# Nanobody design against a biotin attachment protein from Thermoprotei

Target sequence: MIREIVVPKDLWPRRGDWRGKIINIYVSEGDKVSSGDQLFEIEIEKAVLVIESEHNGVIKKILVKPGDDVRPGDPVMIIETSDD

Starting nanobody, numbered sequentially rather than by an antibody scheme: QVQLAETGGGLVQPGGARTLSCAASESIFRFFSLGWYRQAPGKPRELVAEISEDGSTKYGDSLKGRFTISRDNAANTVNLQMNNLAPEDTALYYCNARFVLDDDEFNYWGQGTQVTVSS

Structure prediction before any mutation:
């Protein structure tokens, strides 16, 4: 199943309108990932958070680069999942 | 809030002009084709204009060069210049972002901005 990996909407419970910055991307297009694998890192205000894969699959497309500003729900990657 | 944000709607006199603007997130702006659709009451939603990431444009047949779409890469916006507006241009105008990967299509839609041309 092919799906988007988005910036999580619930990282900052008090605010649904927060903004962040992509700090690091741990994967490349074509990489095989497992649930729990680190995918990317965002900075929200002064906190740095690592976002992990929720699925097993293959990374098909990376839509962001380090330094990009992001908001909740923004697409980051496209994954073809194998555990759906 | 939303991945696509429209501005520029409102009331316009016949023969007038108006520019609509759509702000997109960085990931959308970089890879998606961005465009405008409109829907008048009782009519299906129709393409107004679309501009791809490489700058290629496509326009709806009924618009005959009165409308011009452009990208502002510095602002991450797509703008629709509408000229010589008439009452038939009254509609809710939606920003759209579309990306196709192999056989899969990904779409984002704005909430729409109303343009009303007085009769």
């Amino acid at each position: 199943m092919i799906r988007e990996i988005v910036v999580p909407k619930d990282l900052w419970p008090r605010r649904g309108d927060w903004r962040g910055k992509i700090i690091n991307i741990y994967v490349s297009e074509g990489d095989k990932v497992s649930s729990g694998d680190q995918l990317f890192e965002i900075e929200i205000e002064k906190a740095v958070l690592v976002i992990e894969s929720e699925h097993n699959g293959v990374i098909k497309k990376i839509l962001v680069k380090p330094g990009d500003d992001v908001r909740p729900g923004d697409p980051v990657m496209i994954i073809e999942t194998s555990d759906d | 809030q939303v991945q696509l944000a429209e501005t520029g709607g409102g009331l316009v006199q016949p023969g007038g002009a108006r520019t609509l603007s759509c702000a997109a997130s960085e990931s959308i702006f970089r890879f998606f084709s961005l465009g405008w659709y409109r829907q008048a009451p009782g009519k299906p939603r129709e393409l107004v204009a679309e501009i791809s990431e490489d700058g290629s444009t496509k326009y709806g047949d009924s618009l005959k060069g009165r409308f011009t779409i452009s990208r502002d890469n510095a602002a991450n916006t797509v703008n629709l210049q509408m000229n010589n507006l008439a009452p038939e241009d009254t509609a809710l105008y939606y920003c759209n972002a579309r990306f196709v990967l192999d056989d899969d299509e990904f779409n984002y839609w704005g909430q729409g901005t109303q343009v009303t041309v007085s009769s």

All structures and binding effects described here were predicted by computation, and none was measured in a laboratory.

## Trial 1: serine 27 to threonine

Changing serine 27 to threonine in the binder's CDR1 gave weaker computed binding. The serine had rested against the target's Leu63 and Pro75 and hydrogen bonded to the Pro75 backbone. Threonine kept Leu63 and reached Val64 but lost Pro75, while the binder's Gln3 and Glu26 also gave up contacts. Which loss mattered was unclear. The starting design remained the parent.

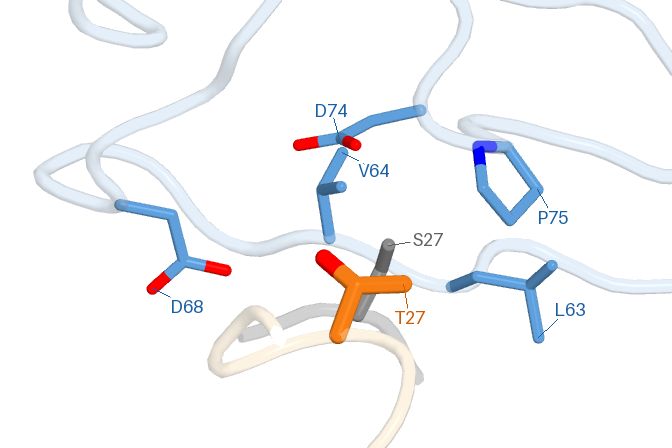
Serine 27 to threonine near the target's Leu63, Val64 and Pro75, with the old side chain gray, the new one orange and target residues blue. Throughout, dashed lines are the polar contacts of just the one model drawn; the text goes by what most predictions agree on, which may be fewer bonds.

## Trial 2: leucine 101 to methionine

In the leucine 101 to methionine variant, predicted binding was about as strong as in the parent. This CDR3 residue kept its contact with the target's Ile78 and extended to Lys60 and Lys61. Elsewhere, the binder's Phe32 and Phe106 gained contacts, while its Phe99 left Ile78. The rearranged packing brought no evident benefit, and leucine stayed.

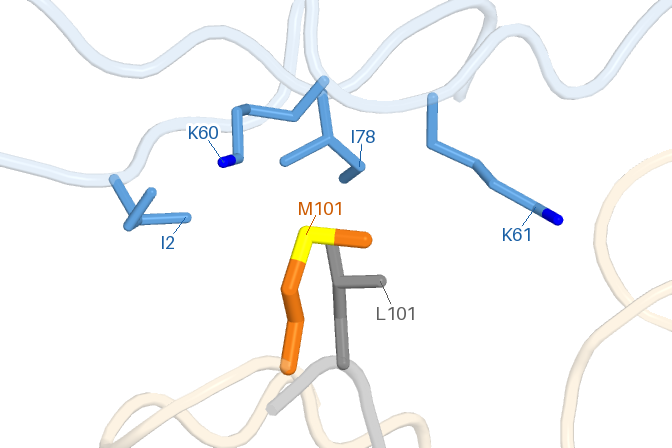
Leucine 101 to methionine, with the target's Lys60, Lys61 and Ile78.

## Trial 3: tyrosine 108 to histidine

The model suggested that tyrosine 108 to histidine, in CDR3, left affinity higher than before. Tyrosine had hydrogen bonded to the target's Glu4 and lain against Glu4 and Pro75. Histidine kept only the hydrogen bond, and the binder's Phe106 gained contact with the target's Arg3. A smaller polar ring may have let the loop settle better along that strand. This variant became the parent.

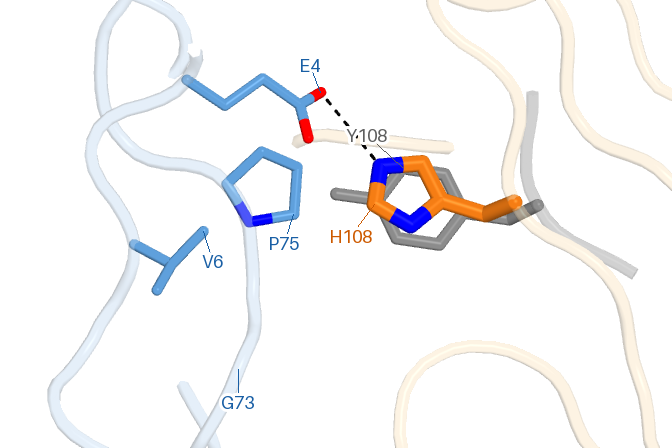
Tyrosine 108 to histidine, with the target's Glu4 and Pro75.

## Trial 4: arginine 30 to threonine and histidine 108 to serine

Arginine 30 to threonine with histidine 108 to serine was predicted to render the binder far less potent at binding than the parent. In CDR1, Arg30 had formed a salt bridge with the target's Asp68 and a hydrogen bond to its Leu63 backbone, while His108 had bonded to the target's Glu4. The shorter replacements may not have reached these partners, but the variant could not be placed reliably on the target, and neither change could be blamed alone. Both were dropped.

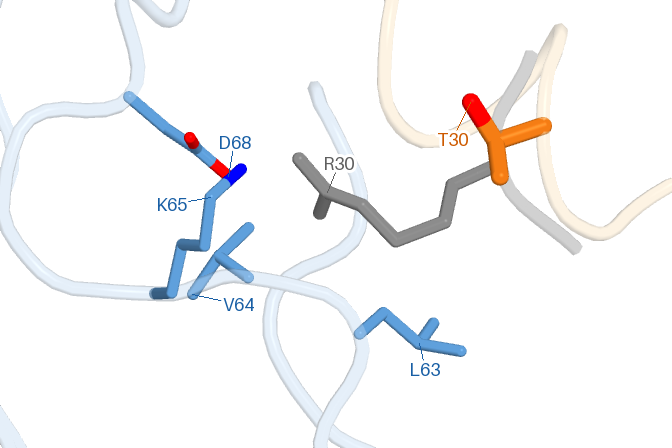
Arginine 30 to threonine, with the target's Leu63, Lys65 and Asp68.

## Trial 5: serine 27 to arginine and phenylalanine 99 to isoleucine

Much weaker binding was computed for serine 27 to arginine together with phenylalanine 99 to isoleucine. In the parent, Ser27 sat against the target's Leu63 and Pro75, and Phe99 in CDR3 met the target's Lys61 and Ile78. The variant yielded no trustworthy bound structure, so crowding by arginine and loss of the aromatic ring remained only possible causes. The parent was kept.

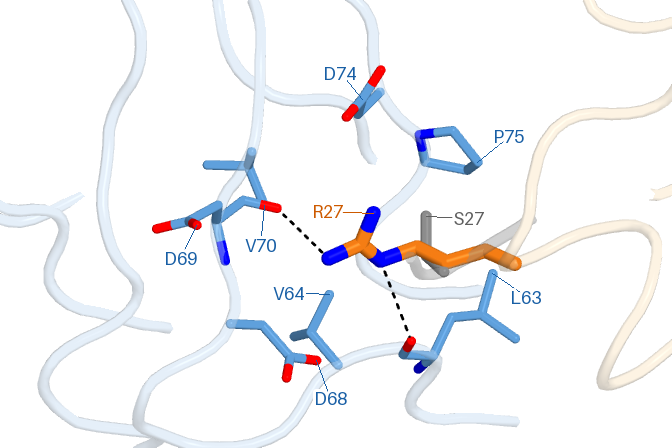
Serine 27 to arginine, with the target's Leu63, Asp68 and Pro75.

## Trial 6: leucine 101 to glutamine

In the leucine 101 to glutamine variant, the modelled association with the target was far weaker than in the parent. Leucine had packed against the target's Ile78, whereas glutamine only grazed Lys60, Lys61 and Ile78. The binder's Phe99 also lost Ile78, though that had been tolerated with methionine. A polar amide probably suited this patch of isoleucine and lysine carbon chains poorly. The change was discarded.

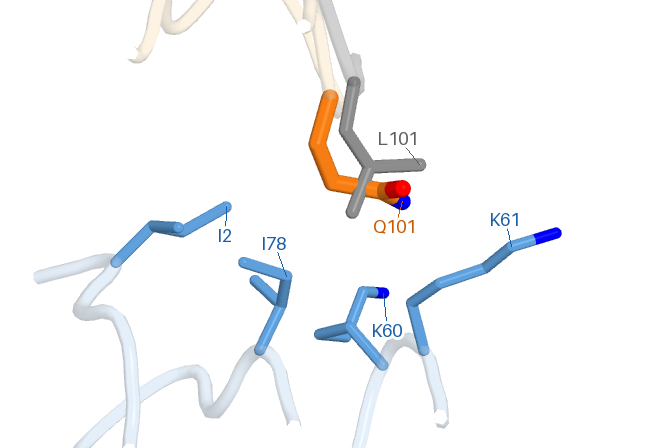
Leucine 101 to glutamine, with the target's Lys60, Lys61 and Ile78.

## Trial 7: phenylalanine 31 to tryptophan

According to the model, phenylalanine 31 to tryptophan raised affinity for the target. Both rings at this CDR1 position lay against the target's Lys61 and Leu63, but tryptophan added a hydrogen bond to the Leu63 backbone. Its indole NH offered a donor that phenylalanine lacked without sacrificing aromatic packing, a likely source of the gain. Trp31 joined His108 in the parent.

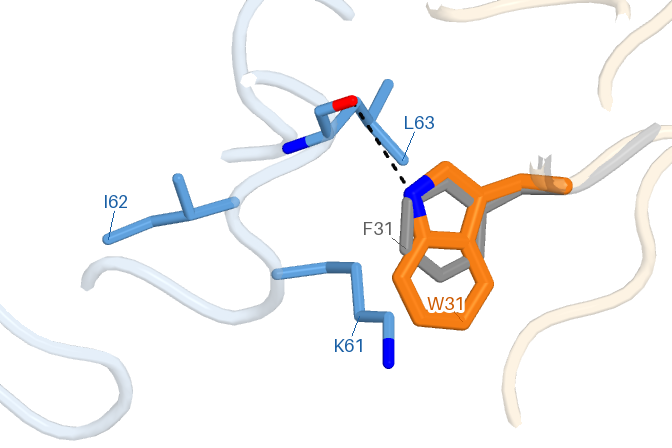
Phenylalanine 31 to tryptophan, with the target's Lys61, Ile62 and Leu63.

## Trial 8: phenylalanine 106 to arginine

Phenylalanine 106 to arginine was expected to make the nanobody a less potent binder than the parent. The CDR3 ring had covered the target's Ile2, Arg3, Glu4 and Ile78. Arginine formed a salt bridge with Glu4 and a hydrogen bond to the Ile2 backbone, but packed against Glu4 alone. These polar links, and a new salt bridge from the binder's Asp102 to the target's Lys60, apparently did not repay the lost nonpolar contact. Phenylalanine was retained.

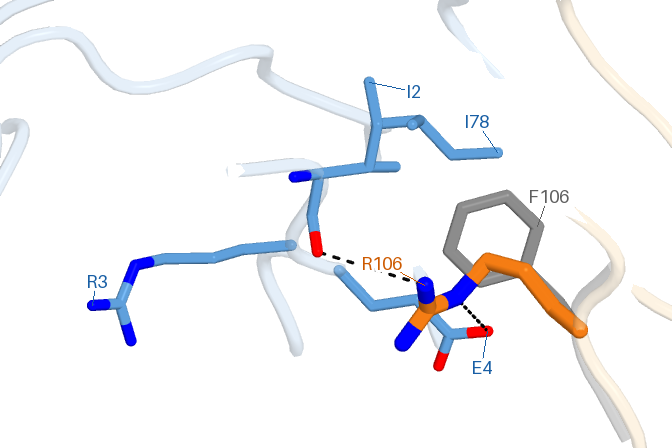
Phenylalanine 106 to arginine, with the target's Ile2, Arg3, Glu4 and Ile78.

## Trial 9: leucine 101 to isoleucine and aspartate 104 to histidine

Tighter binding was computed for leucine 101 to isoleucine combined with aspartate 104 to histidine. Within CDR3, residue 101 moved from the target's Ile78 to Lys60, and residue 104 stayed against the target's Ile2. The binder's Asp102 gained a salt bridge to Lys60 but approached the target's like-charged Glu80, and the binder's Phe99 lost its packing. Removing a charge beside Ile2 or reseating the loop could have helped, but the two changes were not separated. Both were carried forward.

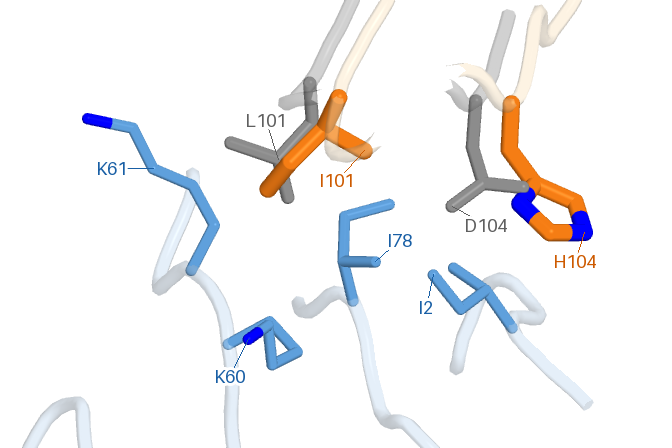
Leucine 101 to isoleucine and aspartate 104 to histidine, with the target's Ile2, Lys60 and Ile78.

## Trial 10: phenylalanine 106 to glutamine

In the phenylalanine 106 to glutamine variant, predicted binding was weaker than in the parent. Glutamine merely brushed the target's Ile2, Glu4 and Ile78, where the ring had packed. The binder's Phe99 and Ile101 picked up contact with Ile78, but this seemingly could not substitute for a flat, nonpolar group at position 106. The parent stood.

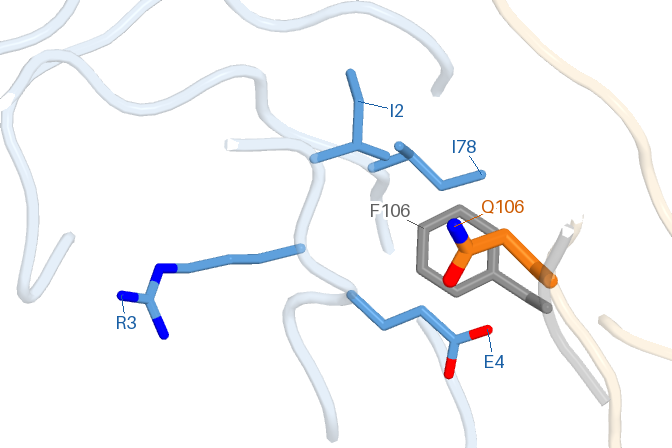
Phenylalanine 106 to glutamine, with the target's Ile2, Glu4 and Ile78.

## Trial 11: arginine 30 to valine and aspartate 102 to proline

The model suggested that arginine 30 to valine with aspartate 102 to proline left affinity far lower than before. Neither new residue held a consistent contact, so the salt bridges to the target's Asp68 and Lys60 both disappeared, along with the arginine's hydrogen bond to the target's Leu63. Proline might also have constrained CDR3. The trial did not apportion the loss, and neither change was kept.

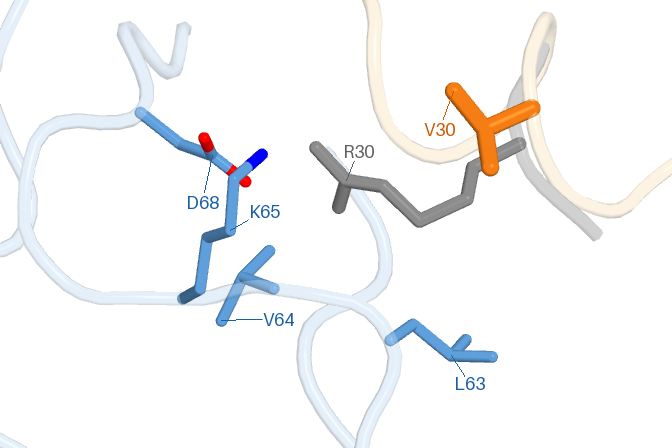
Arginine 30 to valine, with the target's Leu63, Lys65 and Asp68.

## Trial 12: phenylalanine 106 to threonine

Phenylalanine 106 to threonine was predicted to reduce binding potency relative to the parent. Threonine hydrogen bonded to the target's Glu4 but reproduced none of the ring's packing on Ile2, Arg3, Glu4 and Ile78. As with arginine, a polar link appeared to be a poor exchange for that coverage. The change was set aside.

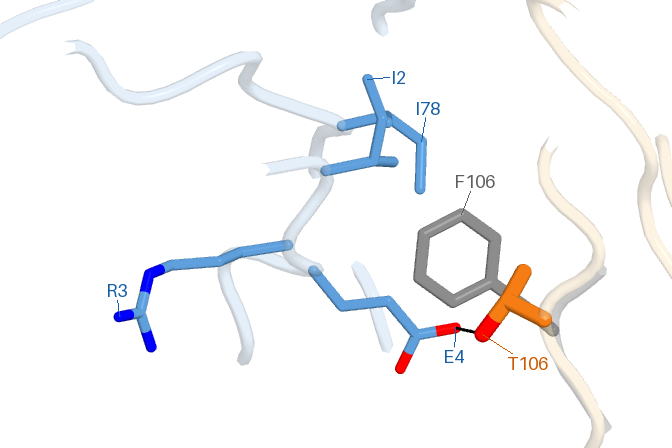
Phenylalanine 106 to threonine, with the target's Ile2, Arg3, Glu4 and Ile78.

## Trial 13: arginine 30 to lysine and histidine 104 to tyrosine

The computation for arginine 30 to lysine with histidine 104 to tyrosine gave much weaker binding. Lysine lost the arginine's bonds to the target's Asp68 and Leu63, yet still held a positive charge near the target's Lys65. Tyrosine lay against the target's Ile2 as histidine had, although the binder's Ile101 left the target's Lys60. The visible losses centered on position 30, but this trial alone could not assign the cause. Both changes were dropped.

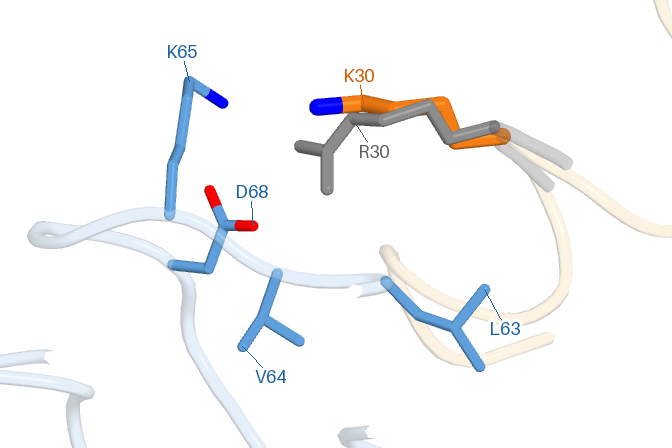
Arginine 30 to lysine, with the target's Leu63, Lys65 and Asp68.

## Trial 14: serine 27 to isoleucine

In the serine 27 to isoleucine variant, modelled binding was about as strong as in the parent. Isoleucine gave up contact with the target's Leu63 and the hydrogen bond to Pro75, but lay against Val64, Asp68 and Pro75. The binder's Ser25 also gained a hydrogen bond to the target's Asp74. Broader packing that still included Pro75 may have provided compensation that threonine could not. Serine stayed in the parent.

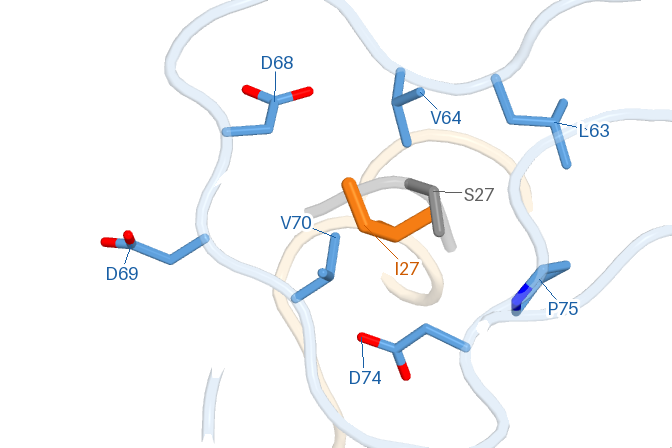
Serine 27 to isoleucine, with the target's Val64, Asp68 and Pro75.

## Trial 15: arginine 30 to lysine

The model indicated that arginine 30 to lysine alone lowered affinity. The salt bridge to the target's Asp68, the hydrogen bond to Leu63 and the packing on Lys65 all vanished, leaving the like charge near Lys65. Positive charge was apparently insufficient without arginine's broad guanidinium group, which can serve several partners at once. The loss was smaller than in trial 13, suggesting that Tyr104 had added to the penalty there. Arginine was retained.

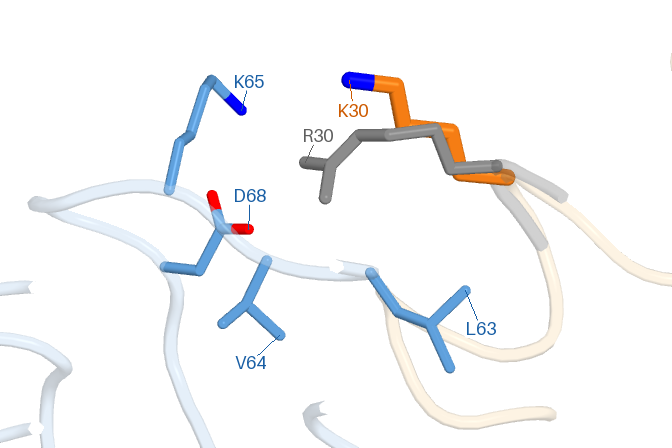
Arginine 30 to lysine, with the target's Leu63, Val64, Lys65 and Asp68.

## Trial 16: aspartate 102 to glutamine

Aspartate 102 to glutamine was expected to leave binding potency about equal to the parent's. Glutamine lost the salt bridge to the target's Lys60, but also removed the like charge near Glu80 and reached Ile2. The binder's Ile101 lost Lys60 as well. These gains and losses plausibly cancelled, and the parent was unchanged.

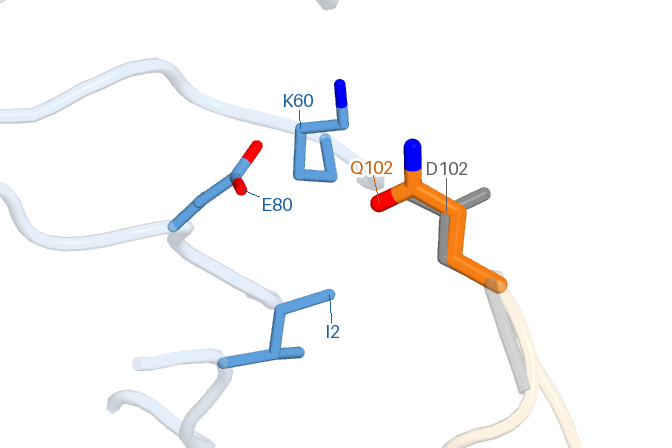
Aspartate 102 to glutamine, with the target's Ile2, Lys60 and Glu80.

## Trial 17: phenylalanine 106 to tyrosine

Far weaker binding was computed for phenylalanine 106 to tyrosine. Tyrosine preserved the packing against the target's Ile2, Arg3, Glu4 and Ile78 and added hydrogen bonds to the backbone of Ile2 and Arg3, so the contacts did not explain the result. A cost for stripping water from the hydroxyl was one possibility. The change was not adopted.

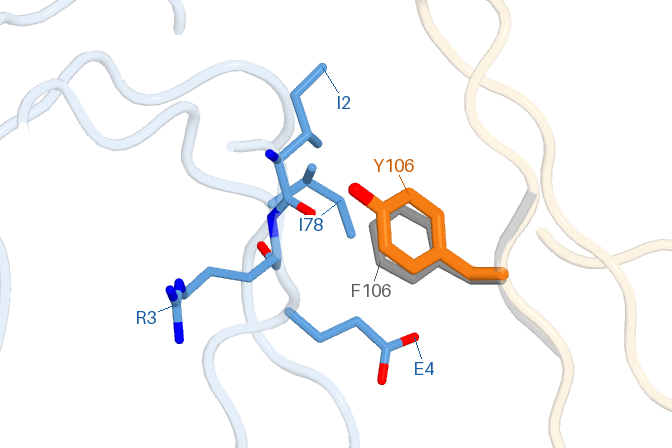
Phenylalanine 106 to tyrosine, with the target's Ile2, Arg3, Glu4 and Ile78.

## The resulting design

The best design came from trial 9 and combined phenylalanine 31 to tryptophan, leucine 101 to isoleucine, aspartate 104 to histidine and tyrosine 108 to histidine. It was predicted to bind far more strongly than the starting nanobody, with a confidently modelled interface.

Final sequence: QVQLAETGGGLVQPGGARTLSCAASESIFRWFSLGWYRQAPGKPRELVAEISEDGSTKYGDSLKGRFTISRDNAANTVNLQMNNLAPEDTALYYCNARFVIDDHEFNHWGQGTQVTVSS

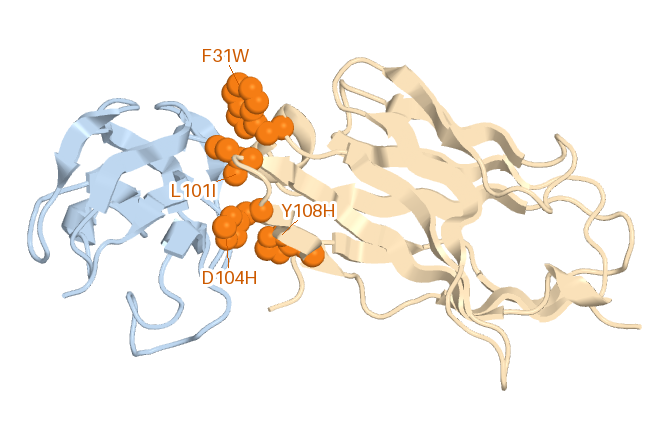
The whole final complex, with the target pale blue, the binder pale orange and side chains that differ from the start as orange spheres.

## What the predictions favored

In CDR1, the predictions favored arginine at 30, linking the target's Asp68 and Leu63 backbone, and tryptophan at 31, combining aromatic packing with a backbone hydrogen bond. The binder's Ser27 and Ile28 covered the target's Pro75, and position 27 accepted isoleucine about as well as serine.

In CDR3, they favored phenylalanine at 106 across the target's Ile2, Arg3, Glu4 and Ile78, and histidine at 108 as a partner for Glu4. Position 101 did best with nonpolar side chains, although the gain with Ile101 was seen only alongside His104. The salt bridge from the binder's Asp102 appeared dispensable when glutamine took its place.

The predictions argued against threonine at 27, glutamine at 101, and replacing Arg30, even with lysine. They also disfavored every more polar side chain tried at 106, including those that added hydrogen bonds or a salt bridge.